# Fitting a nanobody to the helices and loops of Trp repressor

A surface that mixes hydrocarbon with polar groups poses a chemical problem: burying leucines and alanines is favorable, but covering an amide strips away its water and leaves it needing a new partner. This site on the Trp repressor of Gammaproteobacteria is such a surface.

Target sequence: MKRRSLEPLQPRAQAEEGLCRALLAMRDVGEMRAFLRDLCTPAEVEALVDRWSVVPHLLAGTPYREIHDLTAVSITTVGRVARYLNQGNGGYLAAAARAQQSRKPRRAADASIEPGLSCRAADAKAKPDKPRRAAQVRA

Starting nanobody sequence: EVQLVESGGGLVQPGGSLTLSCAASGFTFSDYWMAWYRQAPGKKRELVAFIVSMGQTLYMDSVKGRFTISRDNAKNSVYLQMNSLRAEDTAVYYCAAWPPSEEGPSWGQGTLVTVSS

Modelled complex:
């Protein structure tokens, strides 16, 4: 990682919180995708997608070598994601829990009792029969 | 070296309860994330409940509110309390452990849970 020649005026923790608030302001997947593509290089988006794609496989109990074969993500990166899932900041588990609990938006029923999982997150088996570049994360 | 021994399975009526236990040895238990998986006949193994080193948990939606995973680091054990059991919960239940830097999980031999009236 290159060092800066200048230091920003705002503390890094405060700047990070500002980015988190901008991310939370996105209203749907379309807006989030656009923001990520503006914010990141294509290589940076790919790296983020790769790391996230590993999480459902780890939770499914998939061996690391098979995860590598399915996702093309290096064994070293798979192991790092696994370590952060276990001993990180809790972000991967929080995201995984909410992705599992996702429901179809039902505006007329927003005030009604939540019926639960039956609205289907598709069986969120990443079912990569083959490693394809188009292995996109599904909620 | 890593050994996981499940116990507590059996036959139970719908609406009943069981507690599964998994005794672990051969590793530093407190460093590992632990999980319960299950496999019904003809189906793929699926995650039931997950607990990381620091105690954060994740449950599959169909068991949330009915099952509770817990760990006792002093006894090198992980537990699955299963309440309000349903026929759909019938499966072989496996304890699993993930080392922080190892390839893949280690698996126990499994314990059969049958929910039948």
């Amino acid at each position: 990682m290159k060092r800066r020649s200048l230091e920003p005026l705002q503390p890094r923790a405060q700047a990070e919180e500002g980015l988190c608030r901008a991310l939370l302001a996105m209203r749907d997947v379309g807006e989030m995708r656009a923001f990520l593509r503006d914010l990141c290089t294509p290589a940076e988006v790919e790296a983020l997608v790769d790391r996230w794609s590993v999480v459902p496989h780890l939770l499914a109990g998939t061996p690391y070598r098979e995860i590598h074969d399915l996702t093309a993500v290096s064994i070293t990166t798979v192991g790092r994601v696994a370590r952060y899932l276990n001993q990180g900041n809790g972000g991967y588990l929080a995201a995984a829990a909410r992705a599992q609990q996702s429901r179809k938006p039902r505006r007329a029923a927003d005030a009604s009792i939540e019926p639960g999982l039956s609205c289907r997150a598709a069986d969120a088996k990443a079912k990569p029969d083959k490693p394809r570049r188009a292995a996109q994360v599904r909620a | 070296e890593v050994q996981l021994v499940e116990s507590g399975g059996g036959l139970v009526q719908p609406g009943g309860s069981l507690t599964l236990s998994c005794a672990a040895s051969g590793f530093t238990f407190s460093d590992y994330w632990m999980a319960w998986y299950r496999q019904a006949p003809g189906k793929k193994r699926e995650l039931v409940a997950f607990i990381v080193s620091m105690g954060q948990t994740l449950y599959m939606d169909s068991v949330k509110g009915r099952f509770t995973i817990s760990r006792d680091n002093a006894k090198n054990s992980v537990y699955l309390q299963m309440n309000s059991l349903r026929a759909e919960d019938t499966a072989v239940y496996y304890c699993a452990a993930w080392p922080p830097s190892e390839e893949g999980p280690s698996w126990g031999q499994g314990t059969l849970v049958t929910v039948s009236s």

Numbering runs sequentially along each chain and follows no antibody scheme. Every structure and outcome here is computed, and none comes from a laboratory measurement.

At the start, the binder's framework meets target L59 to G61, CDR1 and CDR2 surround target N86, and CDR3 reaches target Y64. Each variant is built from the running best and compared with it.

## P100E + E103V

In the binder's CDR3, P100 has no lasting target contact, while E103 rests against target Y64. What happens when they become glutamate and valine, respectively?

Predicted affinity is higher, and this variant becomes the running best. The binder shifts: E100 finds no regular partner, V103 grazes target P63, and binder S101 now meets target Y64. Removing proline may let the loop settle differently, but neither replacement can be credited alone.

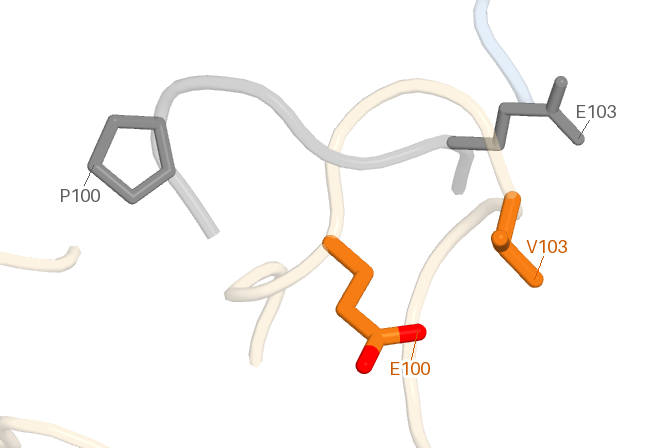
P100E + E103V, with the old binder overlaid on the new pose, old side chains gray and new ones orange; target residues, blue in other close-ups, are too distant to appear. Only one of the repeated predictions is pictured each time, with dashes for its possible hydrogen bonds; the text follows the consensus of the predictions, so the two can differ.

## G104E

Binder G104, in CDR3, only brushes target P63. What does a glutamate side chain do here?

Predicted affinity is about the same, so the running best keeps glycine. E104 lies against target P63 and forms a salt bridge with target R65, while binder V103 takes over from S101 at target Y64. The cost of desolvating the charges may cancel their attraction.

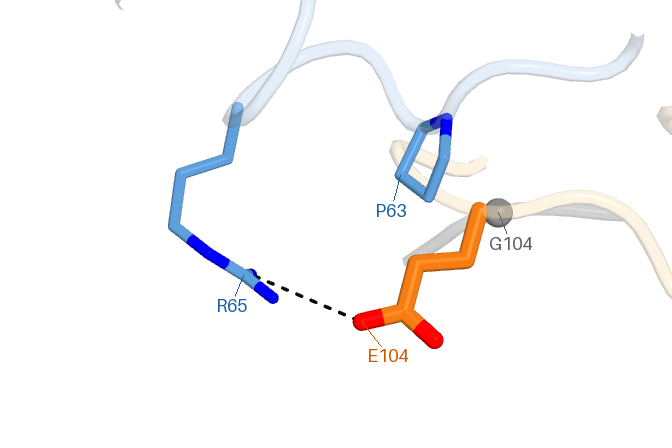
G104E beside target P63 and R65.

## S53F

In CDR2, binder S53 hydrogen-bonds to target N86 through both backbone and side chain. How does phenylalanine compare?

The variant is expected to be a much weaker binder, and serine stays. F53 leans on target Q87, the bonds from this position to target N86 vanish, and binder Y59 and D61 lose hold of target Q100. A bulky ring without a hydroxyl probably cannot satisfy this polar spot.

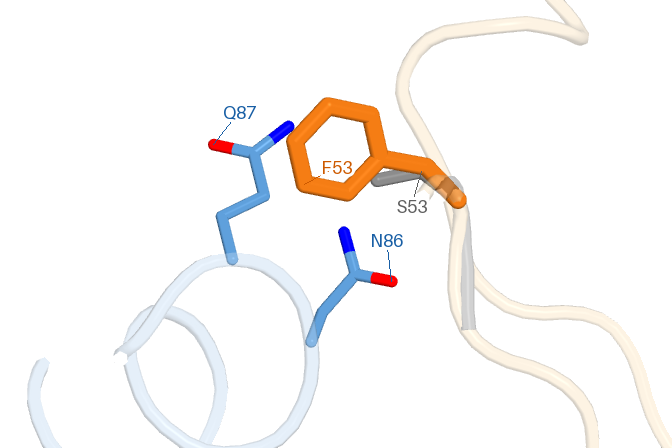
S53F with target N86 and Q87.

## V52N

Binder V52, also in CDR2, sits against target N86. What follows from exchanging its hydrocarbon for asparagine's amide?

The modelled interaction gets stronger, and N52 joins the running best. It retains the packing and hydrogen-bonds to the backbone of target L85 and N86. Binder M54 and L58 gain contacts with target Q87 and L59, respectively, although binder Q56 loses its bond to target G90. The amide likely helps by satisfying backbone groups near the end of a helix.

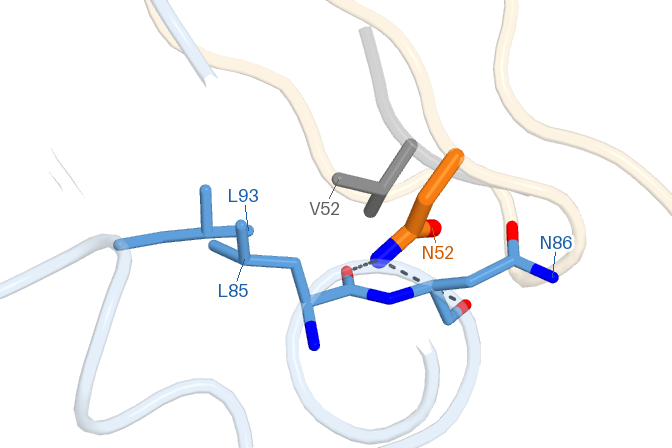
V52N with target L85, N86 and L93.

## G104E in the presence of N52

Binder G104 still lies at the edge of contact with target P63. How does glutamate fare now that CDR2 has changed?

The modelled interaction is essentially unchanged, and glycine is retained. The contact with target P63 and the salt bridge to target R65 both reappear, suggesting that an added ion pair need not bring a net gain.

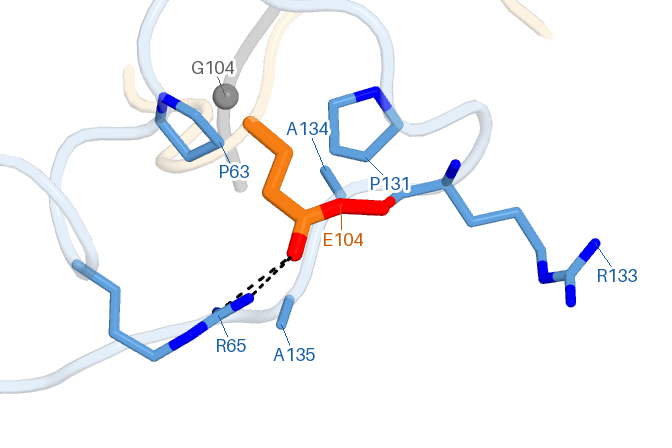
G104E with target P63, R65, P131, R133, A134 and A135.

## P99N

Binder P99, in CDR3, makes no consistent contact with the target. What is the effect of asparagine there?

This replacement is expected to help and is carried forward. N99 itself only skims target Y64 and N86, but neighboring E100 now lies against target A82 and R83 and bonds to target Y64 through its own backbone. Some packing by binder Y37, F50 and S101 is lost. The benefit is probably indirect: without proline's ring, the backbone can position its neighbor differently.

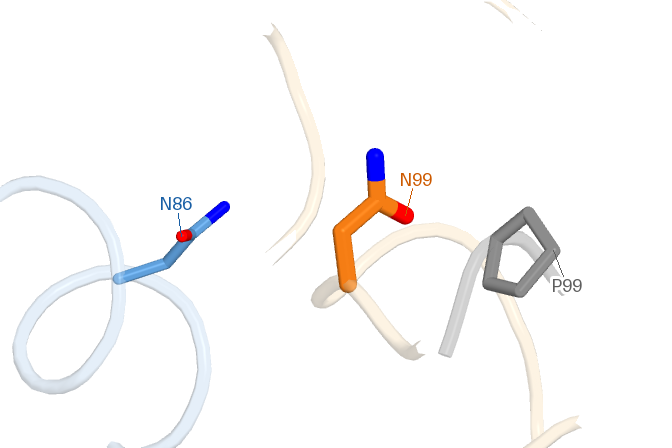
P99N near target N86.

## N52D + L58I

Binder N52 bonds to the backbone of target L85 and N86, while binder L58, in CDR2, touches target L59, L93 and A97. What if they become aspartate and isoleucine?

Predicted affinity is lower, and neither is kept. The binder adopts a different pose, with D52 in a salt bridge to target R98 and I58 against target L59, A96, A97 and Q100. Aspartate lacks the amide's hydrogen-bond donor, which could explain the loss, but the isoleucine may contribute too.

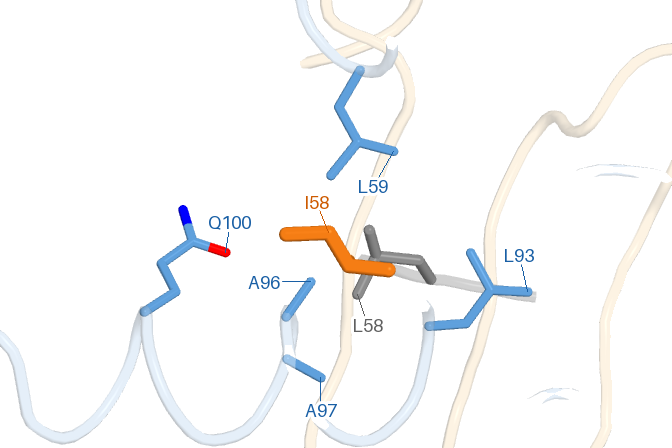
L58I among target L59, L93, A96, A97 and Q100.

## M54N + V103H

Binder M54, in CDR2, rests on target Q87, and binder V103 both touches target Y64 and pairs with its backbone. How do asparagine at 54 and histidine at 103 perform?

Together they leave predicted affinity about level, so the running best stands. N54 bonds to the backbone of target G88, and H103 preserves valine's contacts. Backbone pairing at 103 may depend little on the side chain.

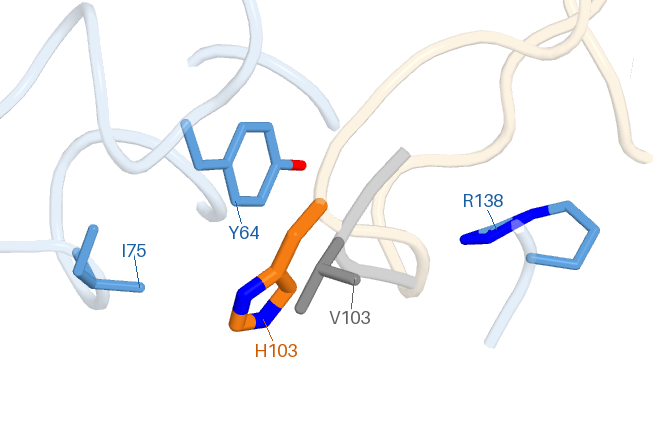
V103H with target Y64, I75 and R138.

## M54F

What happens if binder M54, lying against target Q87, becomes phenylalanine?

The modelled interaction hardly changes, and methionine remains. F54 covers the same glutamine, while binder Y59 loses its backbone bond to target Q100. Position 54 appears to accept quite different side chains.

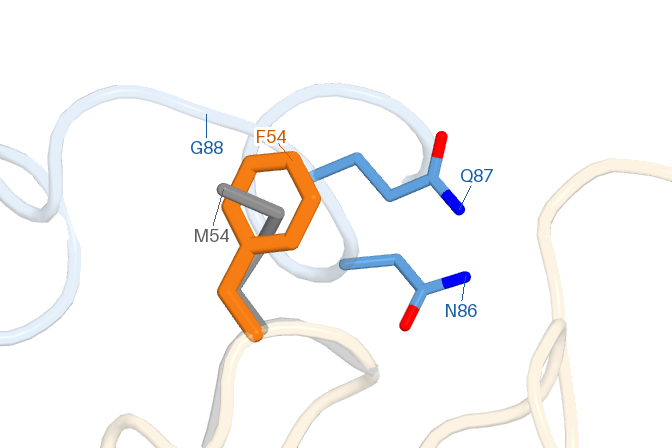
M54F with target N86, Q87 and G88.

## D31I

In CDR1, binder D31 hydrogen-bonds to target N86 through its backbone. What does trading its charged side chain for isoleucine do?

It is expected neither to help nor to hurt, and is not adopted. I31 makes the same bond, presumably because that bond needs no particular side chain.

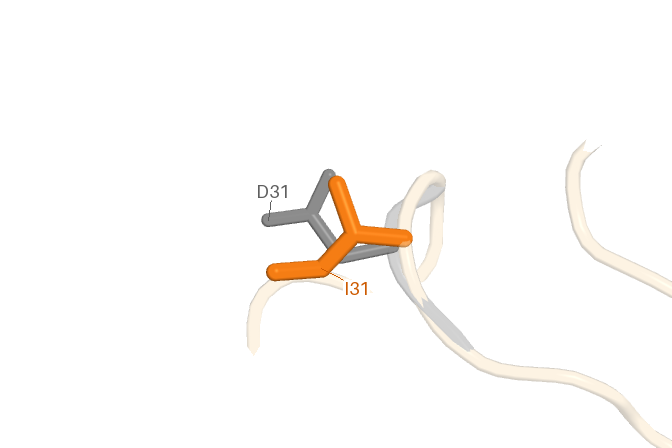
D31I, with no target residue near enough to be drawn.

## P105N

Binder P105, in CDR3, sits on target G61. How does the design respond to asparagine?

Predicted affinity is similar, so proline stays. N105 scarcely reaches target G61. Binder W98 exchanges packing on target L58, G61 and T62 for a hydrogen bond to target Y64, while binder W33 and Y37 gain packing. These changes may roughly balance.

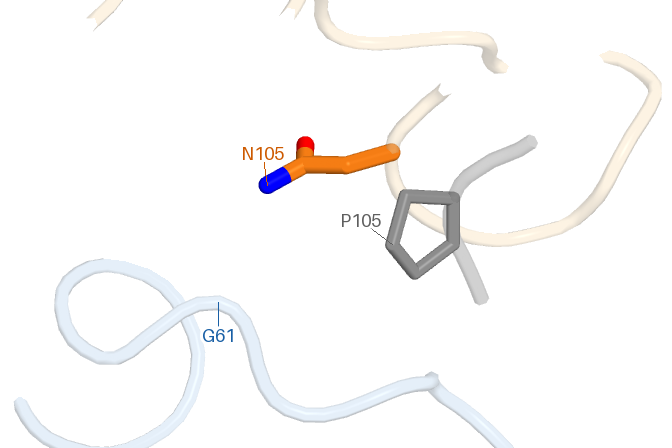
P105N beside target G61.

## S53L

Binder S53 hydrogen-bonds to both the side chain and the backbone of target N86. What does leucine do in its place?

The modelled interaction gets much weaker, and the running best keeps serine. L53 presses against target N86 and still bonds to it through the backbone, but the hydroxyl's bonds are gone, as is the bond from binder D31. As with phenylalanine, the likely cause is the missing hydroxyl, the added bulk, or both.

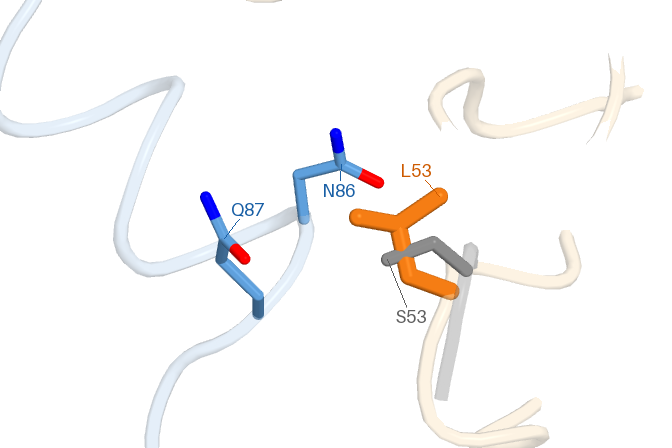
S53L with target N86 and Q87.

## L58Y

Binder L58 occupies the nonpolar patch formed by target L59, L93 and A97. How does tyrosine fare there?

The variant is expected to bind about as well, and leucine is retained. Y58 covers target L59, A96 and A97 and hydrogen-bonds to target Q100. The new contacts may simply make up for leaving target L93.

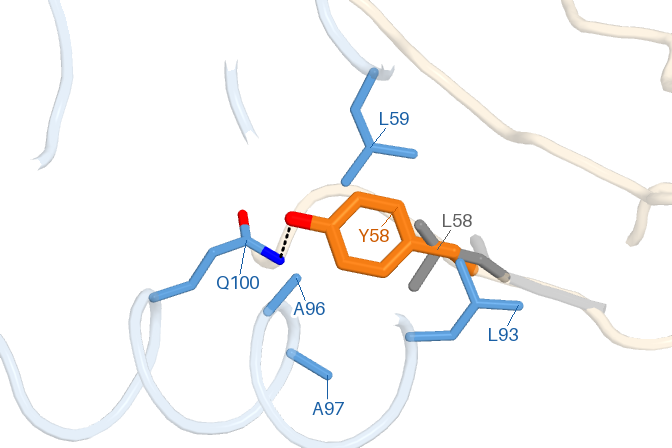
L58Y among target L59, L93, A96, A97 and Q100.

## N52I

Binder N52 touches target N86 and bonds to the backbone there and at target L85. What comes of substituting isoleucine?

Predicted affinity is far lower, so asparagine stays. I52 contacts target N86 and L93 but cannot make the amide's hydrogen bonds. Binder Q56 gains contacts with target G90 and L93, while binder M54, L58 and W98 lose some packing. Together with valine's result, this suggests that hydrocarbon is a poor partner for this stretch of target backbone.

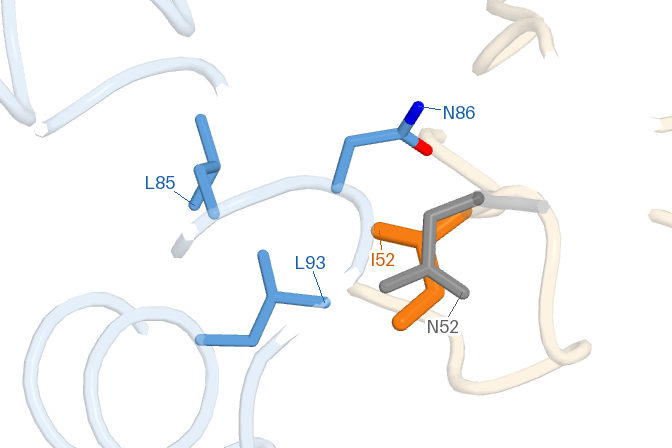
N52I with target L85, N86 and L93.

## Q56T

Binder Q56, in CDR2, makes only glancing contact with target G88, N89, G90 and L93. What does the shorter threonine change?

The modelled interaction is about as strong as before, and glutamine is kept. T56 settles against target L93, a contact perhaps too modest to matter.

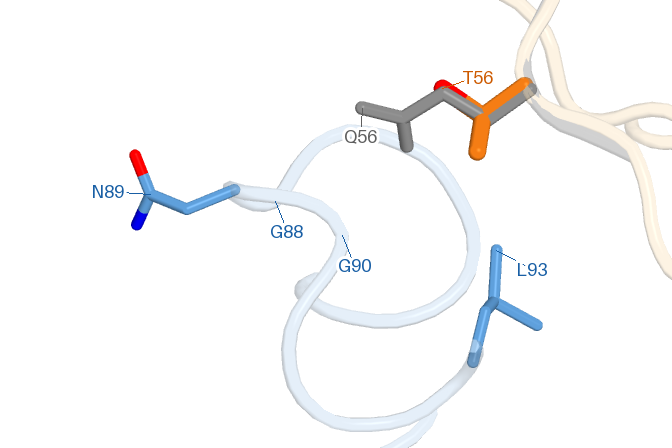
Q56T with target G88, N89, G90 and L93.

## V52N + P99N + P100E + E103V

The best design overall carries these four replacements. It is expected to be a much stronger binder than the start, and its interface is predicted with confidence.

Final sequence: EVQLVESGGGLVQPGGSLTLSCAASGFTFSDYWMAWYRQAPGKKRELVAFINSMGQTLYMDSVKGRFTISRDNAKNSVYLQMNSLRAEDTAVYYCAAWNESEVGPSWGQGTLVTVSS

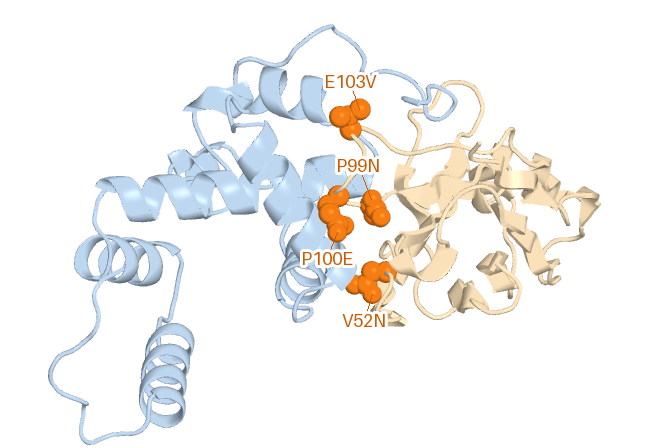
The whole final complex, with the target pale blue, the binder pale orange and side chains that differ from the start as orange spheres.

## What this target wants from a binder

The predictions favor small polar side chains around target N86: asparagine at binder position 52 and serine at 53, supported by backbone bonds from binder D31 and W33. Around this center, the best model places binder Y37, L47, F50 and L58 against target L59, and binder W98 across target G61 to Y64. These aromatic and aliphatic groups plausibly supply the packing, though only position 58 is varied.

In CDR3, the predictions favor asparagine over proline at 99, along with the E100 and V103 pair, in a loop whose backbone bonds to target Y64. Binder positions 31, 54, 56, 58, 104 and 105 each accept an alternative without predicted gain, even when it adds a salt bridge.

The predictions argue most strongly against hydrophobic side chains at binder position 52 and bulky nonpolar ones at 53, and they also disfavor aspartate at 52 combined with isoleucine at 58.